# Minibinder variants against an Activator of Hsp90 ATPase 1 family protein

The target was an Activator of Hsp90 ATPase 1 family protein from Bacteroidota.

Target sequence: MKEERKYTKTIVQFQSKYQPAQIWEYLTHPKYTVEFTKDPCYHNQVSASFTLEKGNQWIEIHTGEDCEGDVVQCKIIESTTYKCFRTVRHQAGIKNTTIIKLEENKEGTIITETQKFSLSARKIRPINIMSWIMLGTGLLTKFSFKPEDDSYWFEHMEQKIGDVLS

Starting binder sequence: MTELEASKRVVDDLTEWLRQFGASVFGGSEEGRAKFRRAKAILKKAKASDDPEEMLAYQREFMRVLGLTEEQIEIALALLNA

Modelled complex:
Amino acid sequence: MKEERKYTKTIVQFQSKYQPAQIWEYLTHPKYTVEFTKDPCYHNQVSASFTLEKGNQWIEIHTGEDCEGDVVQCKIIESTTYKCFRTVRHQAGIKNTTIIKLEENKEGTIITETQKFSLSARKIRPINIMSWIMLGTGLLTKFSFKPEDDSYWFEHMEQKIGDVLS
Amino acid sequence: MTELEASKRVVDDLTEWLRQFGASVFGGSEEGRAKFRRAKAILKKAKASDDPEEMLAYQREFMRVLGLTEEQIEIALALLNA
Repeated sequence: MKEERKYTKTIVQFQSKYQPAQIWEYLTHPKYTVEFTKDPCYHNQVSASFTLEKGNQWIEIHTGEDCEGDVVQCKIIESTTYKCFRTVRHQAGIKNTTIIKLEENKEGTIITETQKFSLSARKIRPINIMSWIMLGTGLLTKFSFKPEDDSYWFEHMEQKIGDVLS
Repeated sequence: MTELEASKRVVDDLTEWLRQFGASVFGGSEEGRAKFRRAKAILKKAKASDDPEEMLAYQREFMRVLGLTEEQIEIALALLNA
């Protein structure tokens, strides 16, 4: 697994032994992505009619003993099945854009996940100042993407696919 | 606005920021969750204080827990009080 970290951007690359069609839903659908995190507070609310189409969205909820009920709306801005999936989140004055690309190779599929952080286009509020500082210092990307969290996520996804196919 | 009132406003802003952002930023690991709990405890102490200098010391400690350097803390406090 390869990683790159910048003040406002991270890039993680993972070689899966499975084909894009075997991976796609586990990478993209909110009902599965919550299964691969160590975070016990992380939940998704998805409508019964939800599909992985551009413009659709779901609610990510962080609730629990040490989580104060953060609610984040995640919107799909691109969904090219088996190739590219883009989502956007807005929180505390920060826009987080996640881009997942799948590229088939002889060993299976290279998965590239890029996360980009930028200032939100929303009105600037005093509490957003902390978000700006965390972004400008690079502390936001340091806390948001720890190597063990990335390894856990992709490895458990890989294990899940293997279990289903067996 | 009094010094006490200004300090209370900053503590309230930091508390709300941590509420909106903390779980998303810190929740992915046990180390992060421990840091989040420390940050919350510091802000609770700051909110309970009636001494502006004590409140300011807690604000600085909060920022140290977040990983800011002393120079960055002073910039952050200047911006929050502007």

All structures and binding outcomes here were computed predictions, not measurements.

(1) The first design made p.Gln20Arg + p.Phe21Met in helix 1 of the starting binder. Gln20 had a backbone hydrogen bond to target Gln91, and Phe21 lay against target Gln91, Ala92, Ile94 and Leu140. Benchmarked against this parent, the variant ranked higher for predicted binding. Arg20 kept the hydrogen bond, reached target Ile127 and formed a salt bridge with target Asp70, while Met21 retained only target Gln91 and Ala92. Either the charge pairing or the fit of a flexible methionine may have helped. Both substitutions were carried forward.

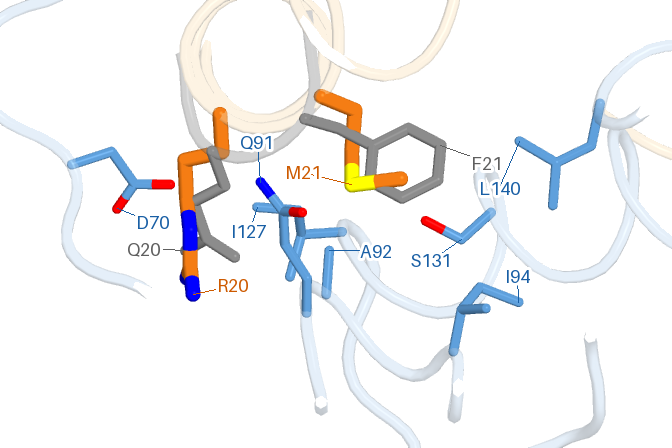
Binder p.Gln20Arg + p.Phe21Met, with old side chains in gray, new ones in orange and target residues, including Asp70, Gln91 and Ala92, in blue. The close-ups each come from a single predicted structure, whose polar contacts are dashed; the discussion ignores those that don't recur across predictions.

(2) The substitutions p.Ser29Asp + p.Lys35Arg changed a loop serine that touched target Lys146 and a helix 2 lysine that rested on target Phe143. The predicted consequence was strengthened binding. Asp29 formed a salt bridge with target Lys146, despite the like charge of target Asp149 nearby, and Arg35 stayed on target Phe143. Binder Arg19 and Arg20 gained bonds to the target's Gly69–Asp70 loop, while binder Ser24 lost its hydrogen bond to target Gln91. Better charge pairing was a plausible cause, though neither substitution was tried alone. This design became the parent.

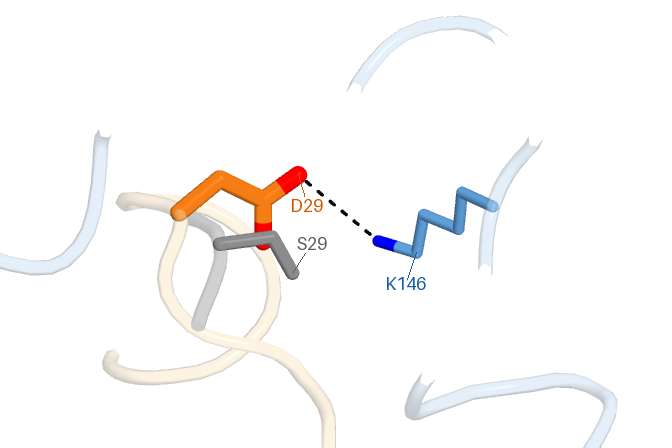
Binder p.Ser29Asp beside target Lys146, with the old binder laid onto the new pose.

(3) This design looked at p.Trp17Thr + p.Gly22Leu. In helix 1, Trp17 lay against target Ile127, Met130 and Met134 and hydrogen-bonded to target Ser131, while loop residue Gly22 grazed target Glu68 and Gly69. The predicted call was greatly reduced binding. The variant could not be placed reliably on the target. Threonine probably covered too little of the hydrophobic patch, and leucine may have crowded or strained the loop, but their effects could not be separated. The parent was kept.

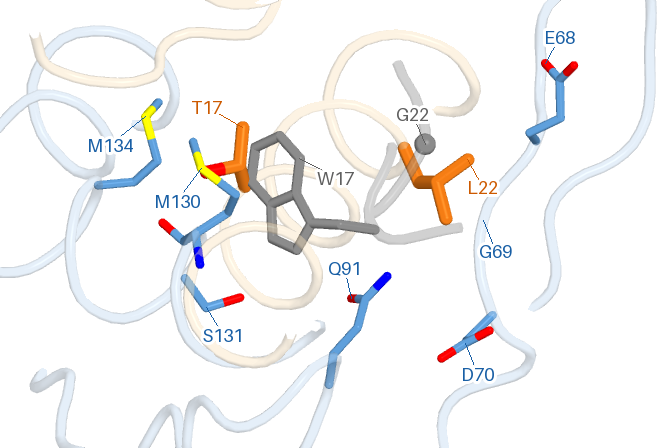
Binder p.Trp17Thr + p.Gly22Leu laid onto the parent's pose, near target Glu68, Gly69, Met130, Ser131 and Met134.

(4) The binder received p.Arg19His + p.Gly28Asn. Arg19, in helix 1, had a salt bridge with target Asp70 and a backbone hydrogen bond with target Gly69, and loop residue Gly28 brushed target Lys38, Asp39 and Pro40. The computed outcome for binding was a decline. His19 touched target Gly69 but made neither bond, and Asn28 met target Asp39. Elsewhere, binder Ala23 reached target Cys67 and binder Phe36 left target Glu68. The shorter, mostly neutral histidine was probably a poorer partner for this acidic loop, although Asn28 may have contributed. Neither substitution was retained.

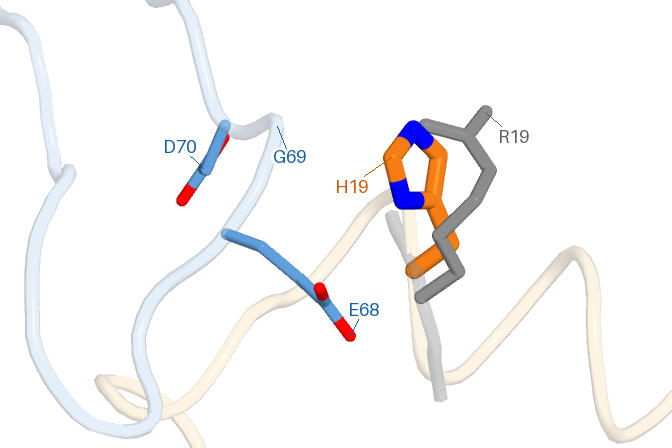
Binder p.Arg19His with target Glu68, Gly69 and Asp70.

(5) Next came p.Arg20Gln + p.Val25Gly. Arg20 had a salt bridge with target Asp70, backbone hydrogen bonds to target Asp70 and Gln91, and contact with target Ala92. Loop residue Val25 only skimmed target Leu140, Phe143 and Ser144. Swapped into the parent, the pair severely impaired modelled binding. No dependable pose emerged, so contacts could not show whether the lost charge, a looser loop or both were responsible. The parent stayed.

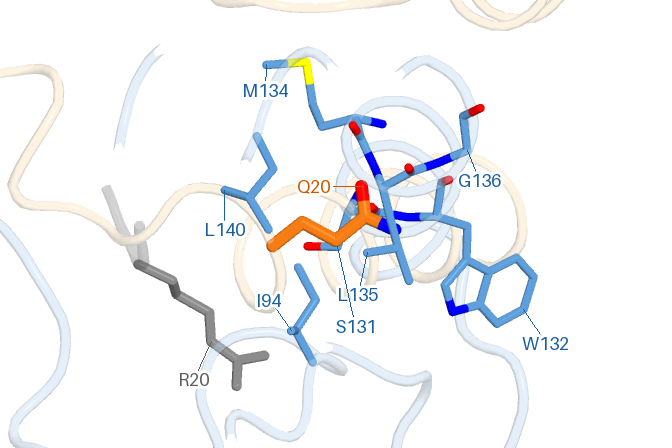
Binder p.Arg20Gln in the variant laid onto the parent's pose, with target Ile94, Ser131, Met134 and Leu140 among the residues drawn.

(6) Here p.Arg20Gln was made alone, removing the side chain that paired with target Asp70. Predicted affinity roughly matched the parent's. Gln20 kept the backbone bond to target Gln91 and the contact with target Ala92 but lost its links to target Asp70. Binder Arg19 also lost its bond to target Gly69, and binder Lys40 its salt bridge with target Asp66. The Arg20 salt bridge thus seemed dispensable, implicating Gly25, alone or in combination, in design 5. Arg20 was retained.

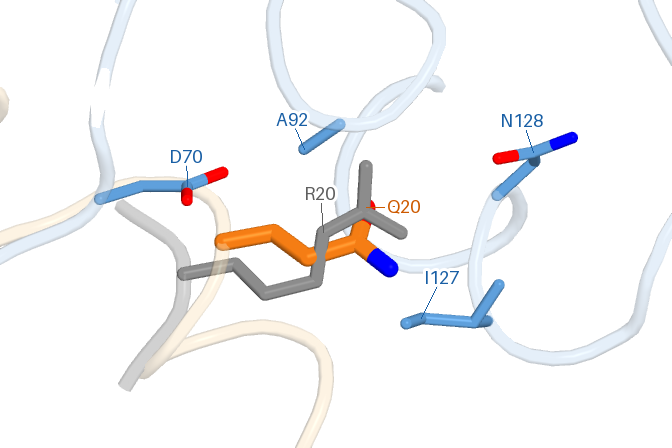
Binder p.Arg20Gln with target Asp70, Ala92, Ile127 and Asn128.

(7) The substitution p.Phe26Ile replaced a loop aromatic that sat against target Phe143. Compared with the parent, the variant ranked far lower for predicted binding. Its position on the target was uncertain. A shorter, branched side chain probably could not reproduce the packing between the phenyl rings. The parent was unchanged.

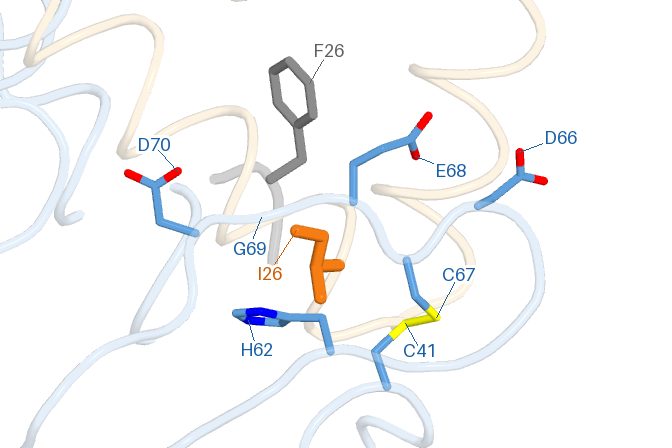
Binder p.Phe26Ile laid onto the parent's pose, with target Cys41, His62 and Asp66 through Asp70.

(8) In helix 4, p.Leu79Asn put a polar amide in place of a leucine that touched target Ile133. The predicted consequence was essentially preserved binding. Asn79 made only glancing contact with target Ile129, suggesting that the leucine's packing had contributed little. The substitution was not carried forward.

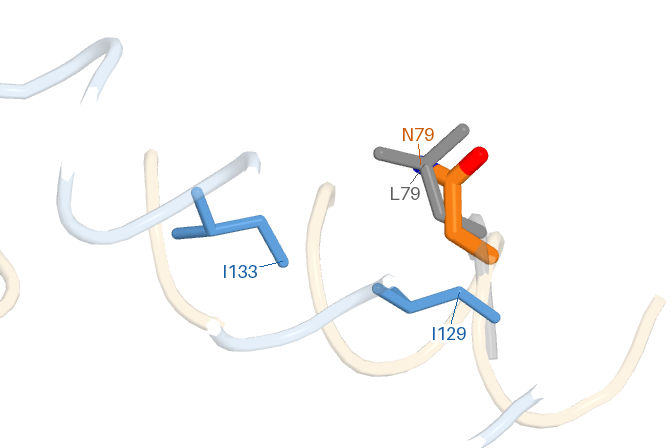
Binder p.Leu79Asn with target Ile129 and Ile133.

(9) This design examined p.Gly67Glu in the loop after helix 3, where glycine had scarcely reached target Leu139. The predicted call was enhanced binding. Glu67 formed a salt bridge with target Lys142 and lay against target Phe143. Glutamate probably suited the site because its methylene groups could rest on the ring while its carboxylate met the lysine. This design became the parent.

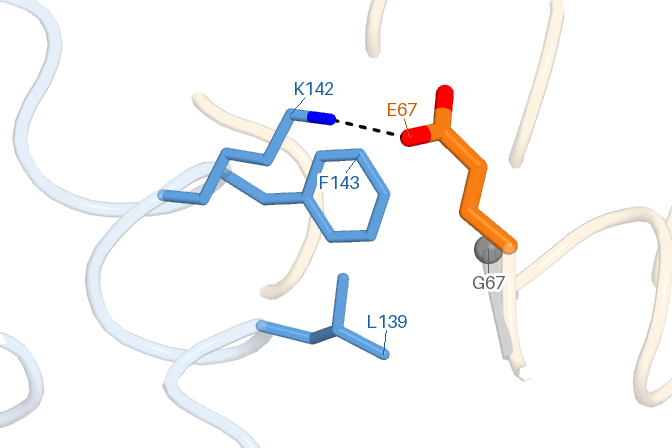
Binder p.Gly67Glu with target Leu139, Lys142 and Phe143.

(10) The new parent received p.Phe26Ile. Here Phe26 both touched target Phe143 and made a backbone hydrogen bond to target Lys146. The modelled outcome for binding was a decline. Ile26 hardly reached target Phe143 and lacked the backbone bond, and binder Ser24 lost a hydrogen bond to target Asp39. The ring again appeared important, although Glu67 may have made the loss milder than in design 7. Phe26 was kept.

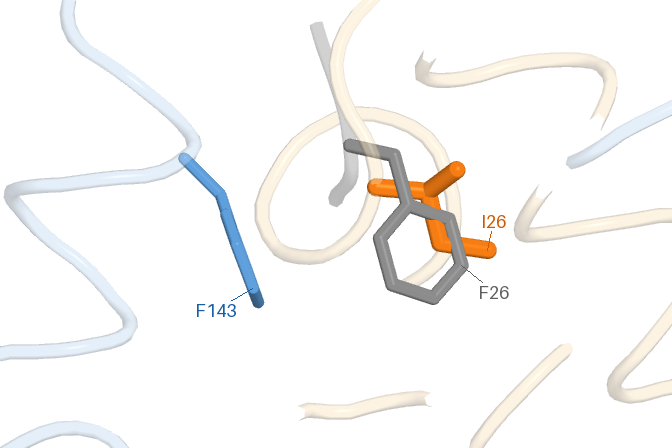
Binder p.Phe26Ile with target Phe143.

(11) The pair p.Glu16Asn + p.Trp17Tyr altered helix 1, where Glu16 touched target Ile127 and Trp17 engaged target Ile127, Met130, Ser131 and Met134. Introduced into the parent, it impaired predicted binding. Asn16 still touched target Ile127, but Tyr17 reached only target Met130 and Ser131, without the hydrogen bond. Binder Phe26 and Gly27 also lost backbone bonds to the target. Tyrosine's smaller ring was the likelier cause, though it was not tried alone. The parent was retained.

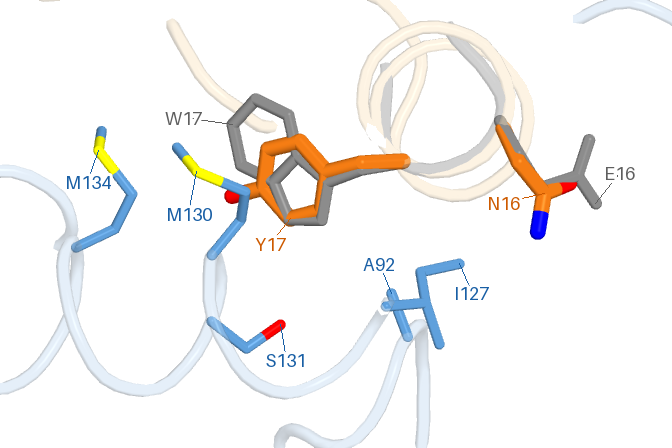
Binder p.Glu16Asn + p.Trp17Tyr with target Ala92, Ile127, Met130, Ser131 and Met134.

(12) The loop substitutions p.Ser24Asn + p.Glu67Gly replaced a serine hydrogen-bonded to target Asp39 and the glutamate that met target Lys142 and Phe143. Computed affinity decreased relative to the parent. Asn24 hydrogen-bonded to target His62 instead, Gly67 merely brushed target Leu139, and binder Gly27 lost its backbone bond to target Phe143. Undoing the gain of design 9 could explain the result, leaving the effect of Asn24 unclear. Neither substitution was kept.

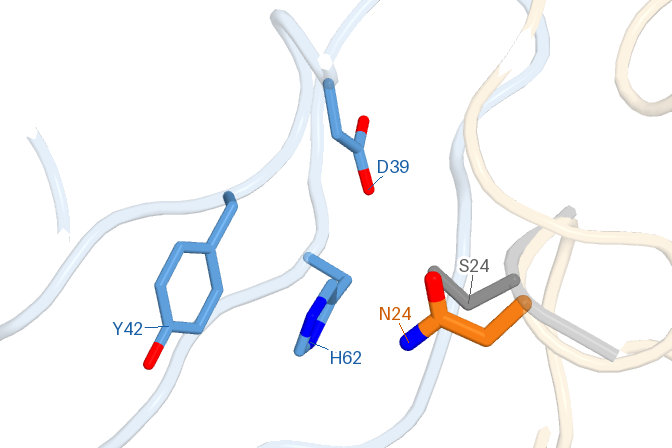
Binder p.Ser24Asn with target Asp39, Tyr42 and His62.

(13) In helix 1, p.Arg20Tyr replaced the arginine that bonded to target Asp70 and Gln91 and touched target Ala92 and Ile127. Benchmarked against the parent, the variant ranked far lower for predicted binding. Tyr20 contacted only target Gln91 and Ala92. Binder Arg19 lost its bonds to target Gly69 and Asp70, and binder Met21 lost its backbone bond to target Gln91. Since glutamine had been tolerated in an earlier parent, a bulky ring disturbing its neighbours was a better explanation than lost charge alone. The parent stood.

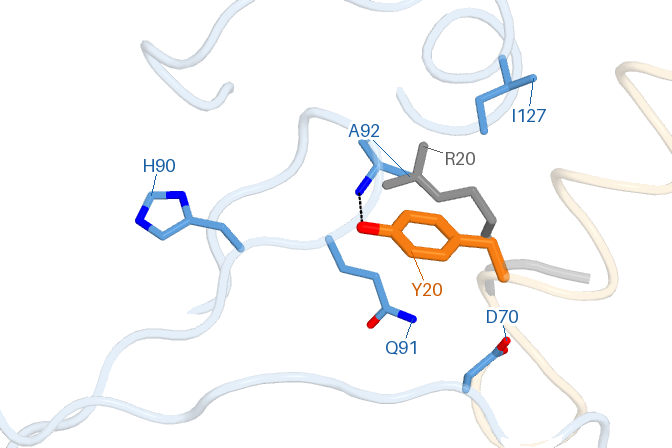
Binder p.Arg20Tyr with target Asp70, His90, Gln91, Ala92 and Ile127.

(14) The substitutions p.Phe36Val + p.Leu66Lys changed a helix 2 ring lying on target Asp66 and Glu68 and a helix 3 leucine touching target Met134. The predicted consequence was greatly weakened binding. Val36 kept only target Asp66, Lys66 remained against target Met134, and binder Arg19, Arg20 and Met21 lost backbone bonds to the target. A charge beside the hydrophobic methionine, the loss of the ring's broad surface, or both may have been responsible. The pair was dropped.

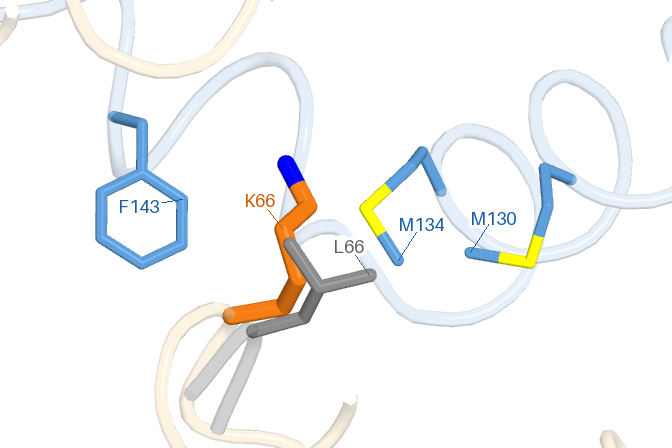
Binder p.Leu66Lys with target Met130, Met134 and Phe143.

(15) This design looked at p.Val25Gly alone, at a loop position with a backbone hydrogen bond to target Ser144. The predicted call was reduced binding. Gly25 only grazed target Leu140, Phe143 and Ser144. Binder Arg20 and Phe26 lost backbone bonds to target Asp70 and Lys146, respectively, and binder Ser24 switched from target Asp39 to His62. Valine probably held the loop in shape better than flexible glycine, consistent with design 5. Val25 was kept.

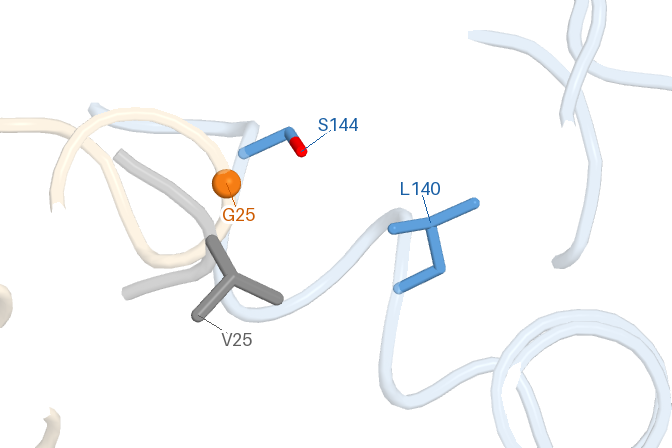
Binder p.Val25Gly with target Leu140 and Ser144.

Design 9 was the best overall, carrying p.Gln20Arg + p.Phe21Met + p.Ser29Asp + p.Lys35Arg + p.Gly67Glu. It ranked far above the starting binder for predicted binding, and its interface was modelled with confidence.

Final binder sequence: MTELEASKRVVDDLTEWLRRMGASVFGGDEEGRARFRRAKAILKKAKASDDPEEMLAYQREFMRVLELTEEQIEIALALLNA

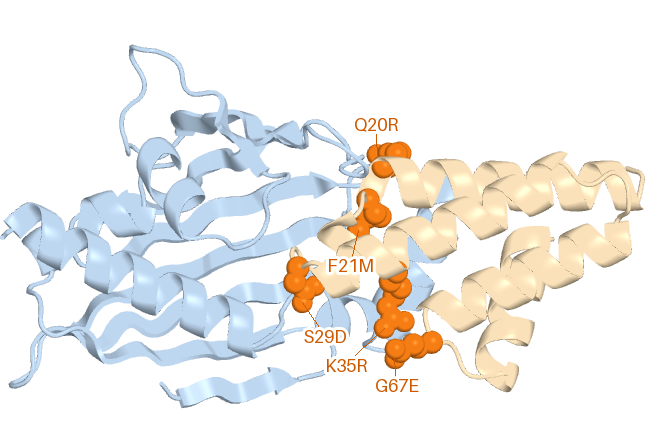
The whole final complex, with the target in pale blue, the binder in pale orange and side chains that differ from the start as orange spheres.

The predictions favored a binder with aromatic anchors: Phe26 against target Phe143 and, judging from paired substitutions, Trp17 across target Ile127, Met130, Ser131 and Met134. They also favored valine at binder position 25 and glutamate at 67, opposite target Lys142. Support for binder Arg19 near target Asp70, Asp29 near target Lys146, Phe36 on target Asp66 and Glu68, and Leu66 on target Met134 came only from pairs, as did that for binder Met21 and Arg35. Binder position 20 accepted arginine or glutamine, and position 79 accepted leucine or asparagine. In the binder, the predictions argued against tyrosine at 20, glycine at 25 or 67 and isoleucine at 26, and less certainly against smaller side chains at 17 or 36, histidine at 19 and a positive charge at 66.